# Reading the interface between a nanobody and a DUF1330 protein

The starting design was a nanobody (VHH) set against a largely helical face of a bacterial DUF1330 domain-containing protein. All structures and binding outcomes described here are computational estimates, and none has been measured.

Target sequence: MRIAMSESATLVVTGTPNPNEMESIQGYLQGVMPLLLGAGGKLVKRLKVENVLHGTPSGMAMVMDFDSVEAITTMFASEQYTALIPMRDKGFSAMNILVTRNM

Starting nanobody: EVQLVESGGGLVQPGRSLTLSCAASGFLDDNYFMGWYRQAPGKQRELVAAISDVTTSYADSVKGRFTISRDNAKNSIYLQMNSLRPEDTALYYCARFYIGLGGELYSVWGQGTQVTVSS

The two are predicted to dock like this:
């Protein structure tokens, strides 16, 4: 077993926006993006899913780089993020929030 | 088109305070957030503080010393910078991020205002 040591990390998010809930989608993004940026996140890409060739449907993806796993996990555990969860769950019918490292 | 104009920068001694202002003009809608970024010579641009209707955030290096605020009547944001240190010396930029109907993120940036903290 190896303990990860302050290595850079990448946040990968996939989500299925509910087009009937545009206010909640926009409210969530308006709230979460400042938090991600404040945690030191640097946007790599925002992506629209053109086709799903296999697997669970998704409509969009985002990739952000961070200085550490802890920067990501601390932000997602915060009270400010927790307050956004109702908008997240209303605006998106599905979402995967993945903290990753290079293999 | 949206335009951002920063003001309030200057030369100050360590321990003093400054207030930066950023006024937005042009077509403005409600689905946005704004922030202050800074760039010191030889360094990458970094977030200082950001504000939306629902959240605020600060870089760790400025927490407790800087406060971001917004005045919707004036379409302006402010950065109150207290207990300034030489390492706060940078060109400070105001930025506005608009969130489109499909979740797109667009940005507009001001020209920057210089803050220099020196004895």
């Amino acid at each position: 077993m190896r303990i990860a040591m302050s290595e850079s990390a990448t946040l990968v998010v996939t989500g299925t926006p509910n087009p009937n809930e545009m206010e909640s989608i926009q409210g969530y993004l308006q709230g979460v993006m400042p938090l991600l940026l404040g945690a030191g996140g640097k946007l790599v890409k925002r992506l629209k899913v053109e086709n799903v060739l296999h697997g669970t449907p998704s409509g969009m993806a985002m990739v952000m780089d961070f200085d550490s796993v802890e920067a990501i996990t601390t932000m997602f555990a915060s009270e400010q993020y927790t307050a956004l969860i109702p908008m997240r769950d209303k605006g998106f019918s599905a979402m995967n929030i993945l903290v990753t490292r290079n293999m | 088109e949206v335009q951002l104009v920063e003001s309030g920068g200057g030369l100050v001694q360590p321990g003093r305070s400054l207030t930066l202002s950023c006024a937005a003009s042009g077509f403005l809608d409600d689905n946005y957030f704004m922030g202050w970024y800074r760039q010191a010579p030889g360094k990458q641009r970094e977030l200082v503080a950001a504000i939306s209707d629902v959240t605020t955030s600060y870089a760790d290096s400025v927490k407790g010393r800087f406060t971001i605020s917004r005045d919707n009547a004036k379409n302006s944001i402010y950065l109150q910078m207290n207990s300034l240190r030489p390492e706060d010396t940078a060109l400070y930029y105001c930025a506005r991020f608009y969130i489109g109907l499909g979740g797109e993120l667009y940005s507009v940036w001001g020209q920057g205002t210089q803050v220099t903290v020196s004895s």

Residues are numbered sequentially along each chain, not by an antibody scheme.

In CDR1, the nanobody's F33 lay across target Q30, M33, P34 and L37, while its N31 hydrogen-bonded to target Q26. Framework residue L47 rested on target L37. In CDR2, A50 met target P34 and V54 met target L84. The same loop's S52, T55 and S57 hydrogen-bonded to the target backbone at Q30, G31 and P34, respectively, and its own backbone bonded to target Q30 and Q80. From CDR3, I99 leaned on target L29 and Q30, and the backbone of G103 hydrogen-bonded to R46 on a target strand.

Each mutant was made from the best design so far, called the template, and compared with it. All substitutions were in the nanobody.

## CDR1 and CDR2 along the target helix

The first mutant, F33N with S57Y, was less likely to bind than the starting template, by the model. It had no reliable pose, so only the old contacts offered clues. F33N replaced the ring covering target M33, P34 and L37 with a small polar amide, and S57Y put a bulky ring where serine had bonded to the helix backbone. Either could have been responsible.

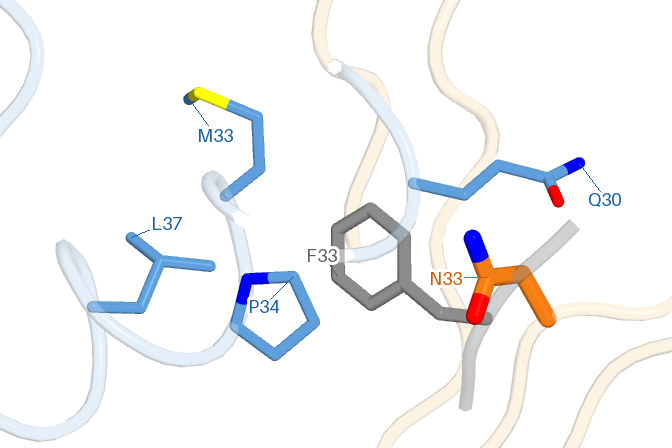
F33N beside target Q30, M33, P34 and L37, with the old side chain in gray, the new one in orange and target residues in blue. Only one of the repeated predictions is pictured each time, with dashes for its possible hydrogen bonds; the text goes by what most predictions agree on, which may be fewer bonds.

Combining S52H and S57Q in CDR2 lowered the modelled likelihood of binding. Both serines had hydrogen-bonded to the target backbone, which requires a close approach. Longer side chains may have held the loop away from the helix, although the mutant could not be placed well enough to tell.

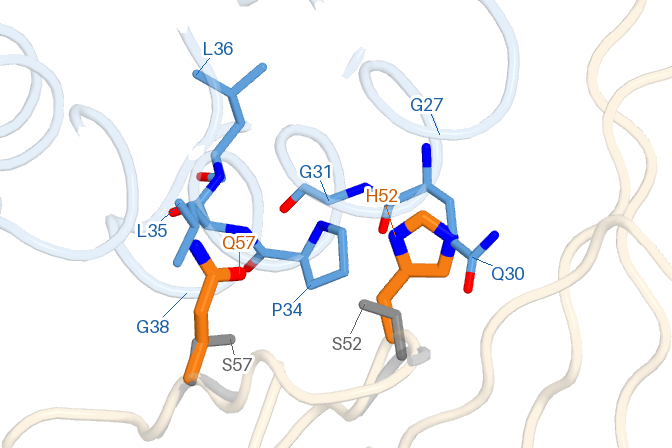
S52H and S57Q laid onto the template's pose, near target Q30, G31, P34 and L35.

F33H alone made the nanobody less likely to bind, according to the model. Histidine kept a flat ring in this CDR1 position, but a smaller and more polar one, and the resulting pose was uncertain. The patch formed by target M33, P34 and L37 probably suited the hydrophobic face of phenylalanine better.

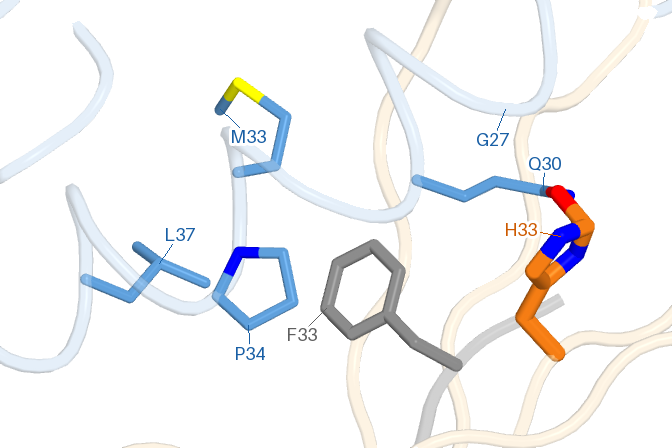
F33H with target Q30, M33, P34 and L37.

The model rated Y32W in CDR1, paired with V54I in CDR2, less likely to bind. The tyrosine had only grazed target Q30, while the valine had rested on target L84. Both substitutions added bulk without much changing the chemistry, but no dependable pose showed whether crowding mattered. The starting design remained the template.

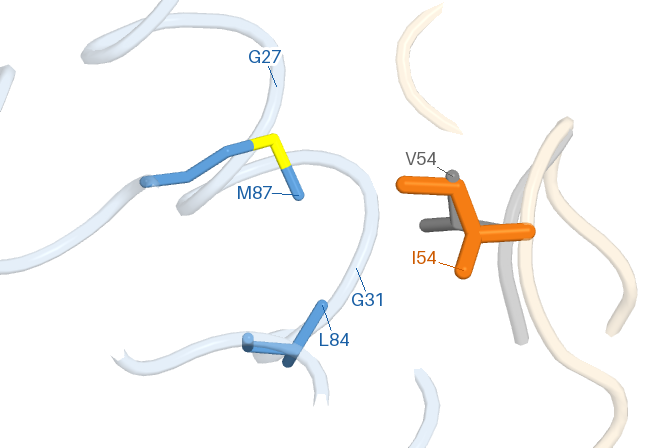
V54I laid onto the template's pose, near target G27, G31, L84 and M87.

## Around the rim of the interface

With D30T in CDR1 and L101I in CDR3, the nanobody was far more likely to bind, by the model. Its residue 30 only brushed target Q30, before and after. At position 101, leucine had skimmed target M22 and Q26, whereas isoleucine, which branches nearer the backbone, settled against M22. Elsewhere, nanobody T55 gained packing against target Q80 and nanobody L105 against target R46, while nanobody S52 lost its packing against target Q30.

A closer hydrophobic fit at CDR3 was a plausible explanation, though neither substitution was tested alone. Both were carried into the new template.

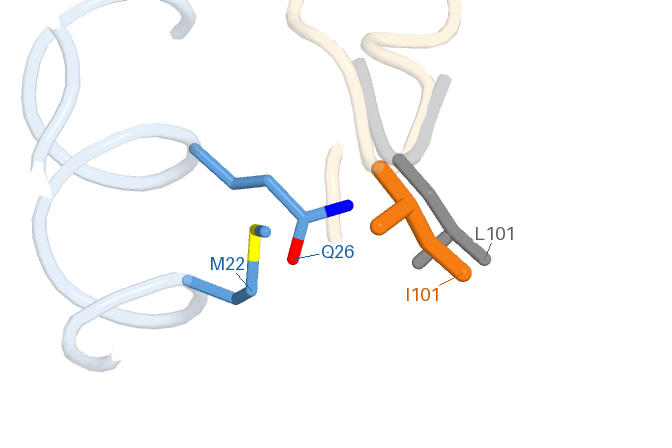
L101I beside target M22 and Q26.

N31H with S57N left the design far less likely to bind in the model. In the template, N31 had hydrogen-bonded to target Q26, and S57 to the backbone of target P34. Histidine and asparagine can also form hydrogen bonds, but with a reach and geometry unlike those of the residues they replaced. The mutant's placement was unresolved, and the loss could not be assigned to either position.

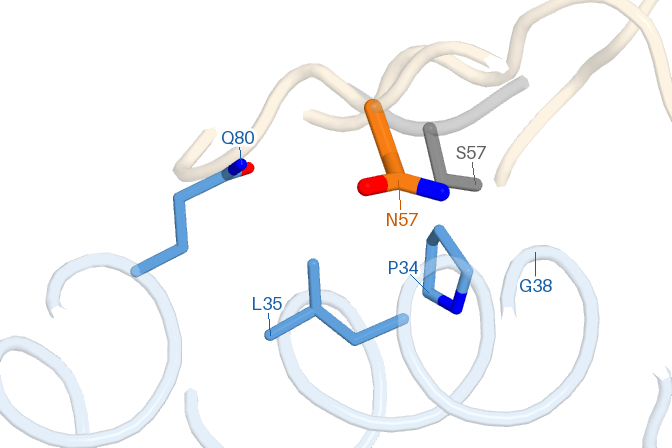
S57N among target P34, L35, G38 and Q80.

S57G by itself made binding more likely, by the model. Serine had bonded to the backbone of target P34 and pressed against L35, whereas glycine made only glancing contact with target P34 and G38. Nanobody N31 lost its hydrogen bond to target Q26 and gained packing against Q30, and nanobody I99 lost its packing against both of those target residues.

These contacts did not explain the gain. Glycine may have relieved a tight spot or let CDR2 bend more freely, which would fit the poorer results of the pairs containing tyrosine, glutamine or asparagine here. S57G joined the template.

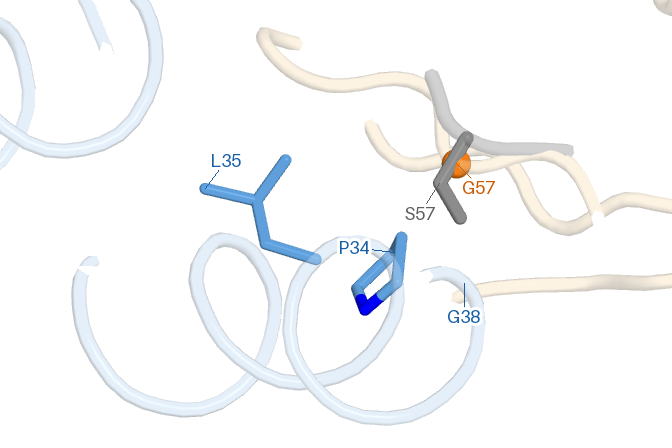
S57G next to target P34, L35 and G38.

## CDR3 between helix and strand, and the neighboring loops

The next mutant, T30D with I99F, was more likely to bind, the model predicted. Nanobody residue 30, now back to its original aspartate, had no lasting target contact in either form. In CDR3, isoleucine had packed only against target L29, while phenylalanine also reached M33 and R46.

An aromatic ring can lie against both methionine and the flat end of arginine, so bridging helix and strand was the likely benefit, though the pair did not isolate it. This mutant became the template.

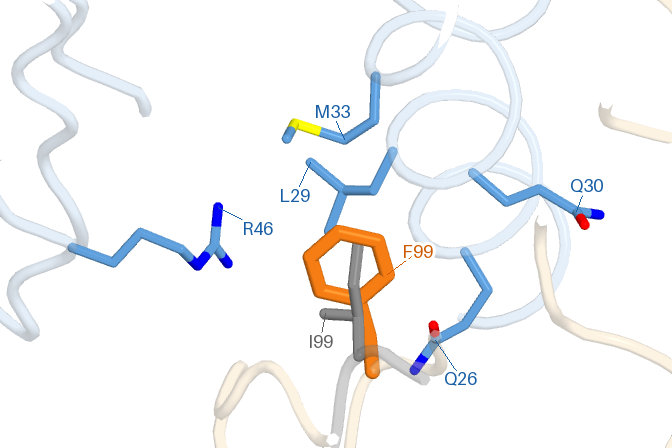
I99F with target Q26, L29, Q30, M33 and R46.

By the model, F99D was far less likely to bind. Aspartate still touched target L29 and formed a salt bridge with R46, but the ring's packing against target M33 and R46 was gone. Moving a charge out of water into partly hydrophobic surroundings is costly, and the salt bridge apparently made up for neither that cost nor the lost surface.

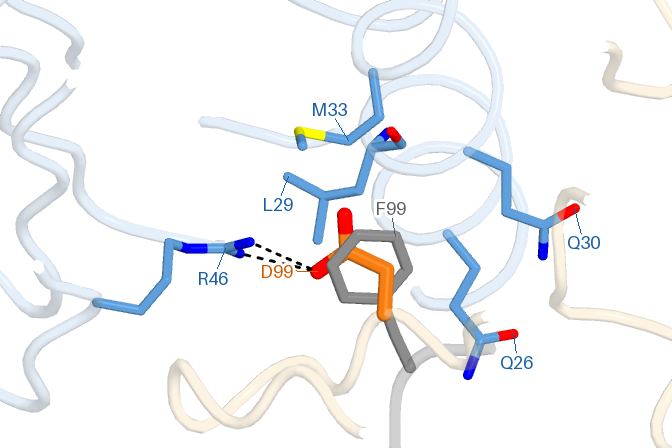
F99D facing target L29, M33 and R46.

Y58R together with F99L reduced the predicted likelihood of binding. At CDR2 position 58, tyrosine and arginine alike scarcely reached target G38. Leucine at 99 held on to target L29 but not M33 or R46, and nanobody F33 lost its packing against target Q30. Leucine thus resembled the earlier isoleucine, suggesting that hydrophobicity without the ring's reach was not enough, although the added arginine may also have counted.

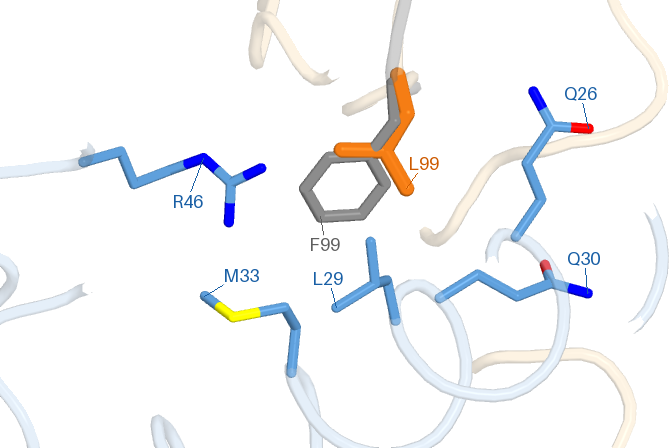
F99L near target L29, Q30, M33 and R46.

Y32F was about as likely to bind as the template, by the model. The tyrosine's backbone had hydrogen-bonded to target Q30, while phenylalanine made only faint contact there. Neither that bond nor the side-chain hydroxyl seemed decisive, and the template kept Y32.

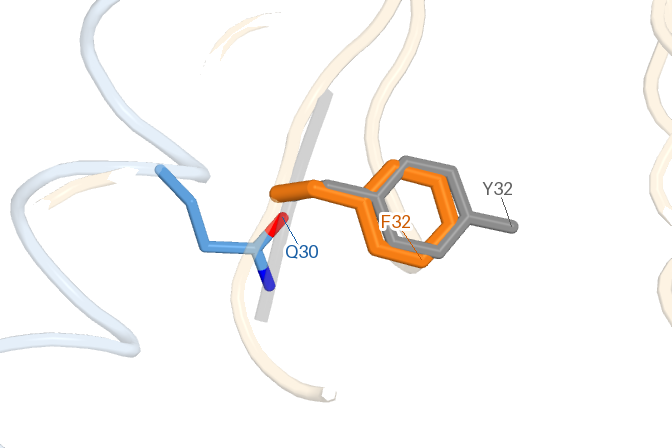
Y32F beside target Q30.

Binding became far less likely in the model with A59I and F99S. The CDR2 alanine had lain at the fringe of the site, near target G38, whereas the phenylalanine had spanned target L29, M33 and R46. No trustworthy pose emerged. A small polar serine could hardly have covered the same surface, but a cost from A59I could not be excluded.

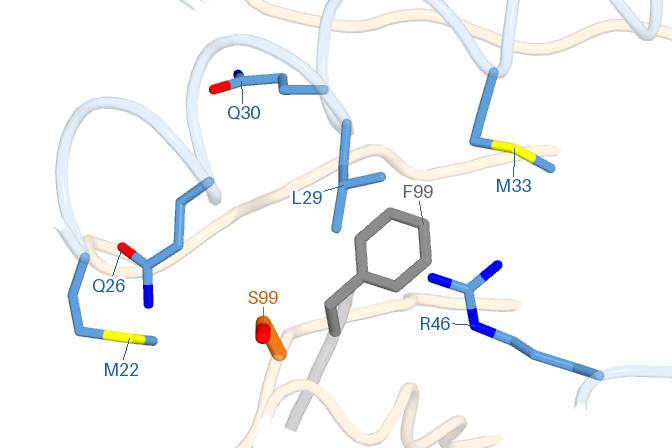
F99S among target residues including L29, M33 and R46.

S52A with D53R left the modelled likelihood of binding essentially unchanged. In this template, the serine only skirted target Q30, G31 and P34, and alanine in its place rested against P34. The aspartate had been marginally in touch with target Q30, and arginine found no steady partner. Losing a hydroxyl and reversing a charge were probably tolerated because these side chains contributed little. Neither substitution was kept.

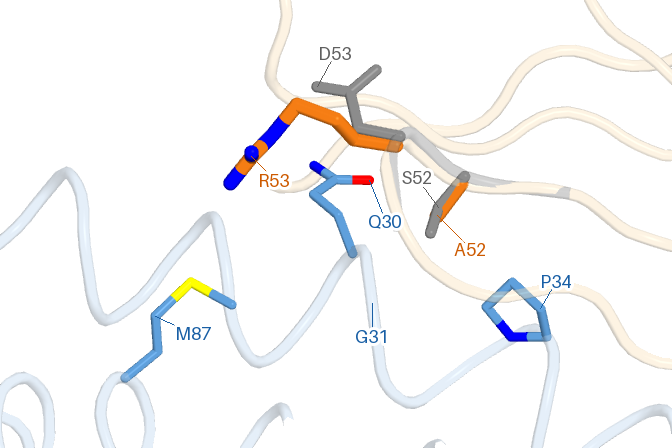
S52A and D53R with target Q30, G31, P34 and M87.

## CDR2 and CDR1 on the helical face

The model judged T55Y with F99Q far less likely to bind. Nanobody T55 had hydrogen-bonded to the backbone of target G31 while nestling among G31, L35, Q80 and L84. Tyrosine may have been too large for that niche, and glutamine replaced the CDR3 ring with a flexible polar chain. With both sites altered and the pose in doubt, their effects could not be separated.

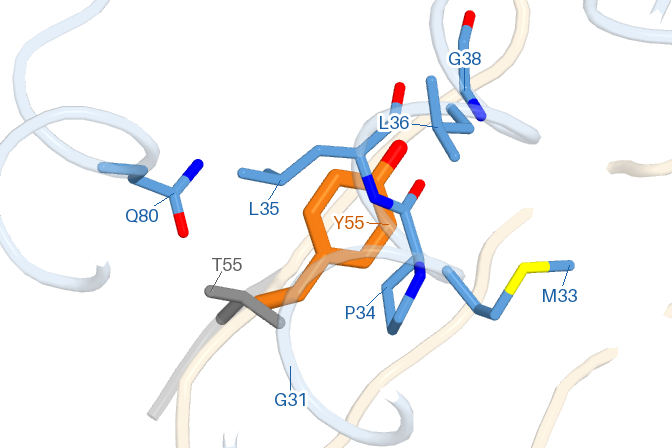
T55Y laid onto the template's pose, near target G31, P34, L35 and Q80.

A mutant carrying N31Y and T55W was also far less likely to bind, by the model. The asparagine had rested on target Q26, and the threonine had sat where target G31, lacking a side chain, allowed a close approach to the helix. Tryptophan would probably struggle to fit there, but no clear pose confirmed this, and N31Y could have contributed.

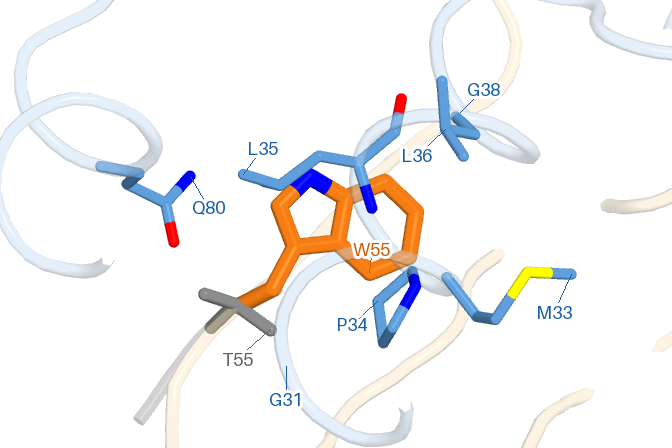
T55W laid onto the template's pose, near target G31, P34, L35 and Q80.

Pairing N31Y with Y58F made predicted binding far less likely. Tyrosine extended the asparagine's contact with target Q26 to E23, G27 and Q30, while nanobody Y32 lost its backbone hydrogen bond to target Q30. Nanobody residue 58 stayed just within reach of target G38.

The contacts did not readily explain so large a drop, since Y32F had lost the same bond without harm. Covering more of the target had not made a better design.

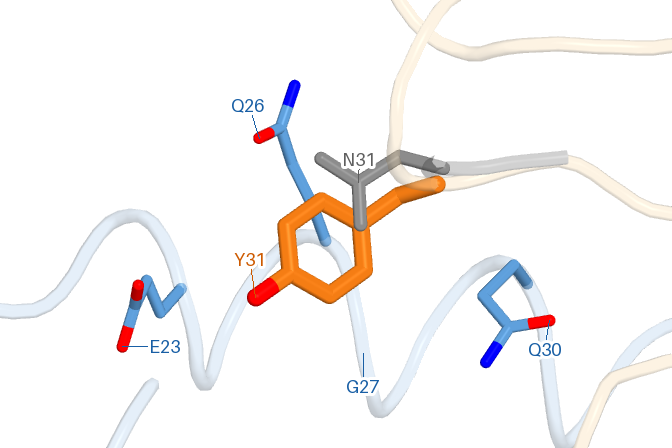
N31Y against target E23, Q26, G27 and Q30.

F33I with T55F was far less likely to bind in the model's estimate. The first substitution removed the ring lying over target M33, P34 and L37, and the second swapped the small side chain bonded to target G31 for a large one with no hydroxyl. The new contacts could not be read reliably, but the outcome agreed with the other mutants at both positions.

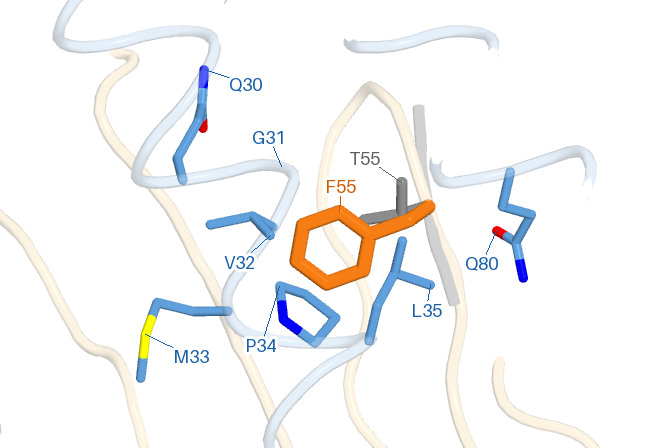
T55F laid onto the template's pose, near target G31, P34, L35 and Q80.

On its own, A50I made the nanobody far less likely to bind, by the model. Alanine had sat against target P34, and isoleucine touched L37 as well. Nanobody S52 regained its hydrogen bond to the backbone of target Q30, but nanobody F99 lost its packing against target M33. The extra bulk in CDR2 may have shifted the nanobody on the helix and disturbed the fit of CDR3. The template kept A50.

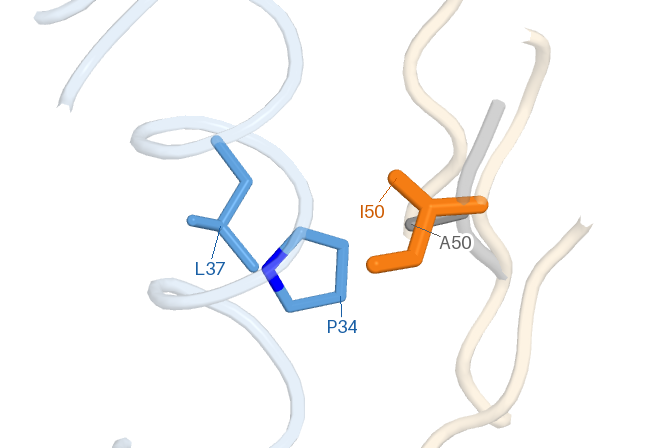
A50I beside target P34 and L37.

## The whole interface

The best design was the template produced by T30D with I99F, and by the model it was far more likely to bind than the start. Its predicted interface was confident. It differed from the starting nanobody by S57G, I99F and L101I, position 30 having returned to aspartate.

Final nanobody: EVQLVESGGGLVQPGRSLTLSCAASGFLDDNYFMGWYRQAPGKQRELVAAISDVTTGYADSVKGRFTISRDNAKNSIYLQMNSLRPEDTALYYCARFYFGIGGELYSVWGQGTQVTVSS

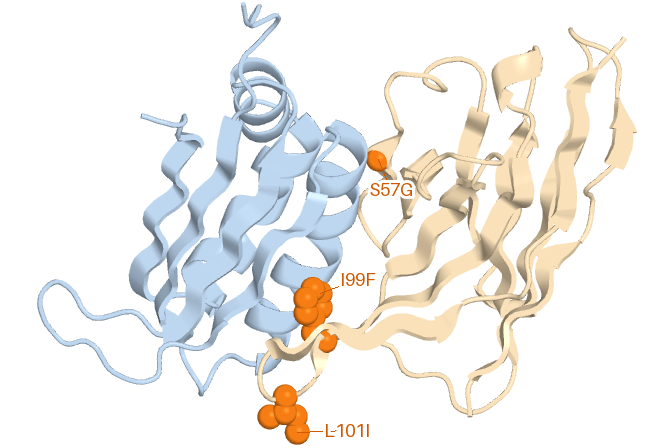
The final complex, with the target in pale blue, the nanobody in pale orange and the substitutions S57G, I99F and L101I marked by orange spheres.

Against this target, the predictions favored hydrophobic aromatic rings at nanobody positions 33 and 99: one phenylalanine over target Q30, M33, P34 and L37, and another linking target L29 and M33 to R46. In CDR2 they favored small residues, with alanine at 50 against target P34, glycine at 57, and threonine at 55 bonded to the backbone of target G31. Support came from nanobody N31 on target Q26, L47 on target L37, the T56 backbone on target Q80, and G103 and L105 on target R46. The preferences for nanobody N31, T55 and I101 rested only on paired substitutions, while positions 32, 52 and 53 tolerated Y32F and the S52A and D53R pair.

The predictions argued against polar or aliphatic replacements for either ring, even one that formed a salt bridge, and against added bulk at nanobody position 50 and probably at 31, 55 and 57. They favored a binder that covered the target's hydrophobic patches with broad rings and kept CDR2 compact enough to lie close to the helix.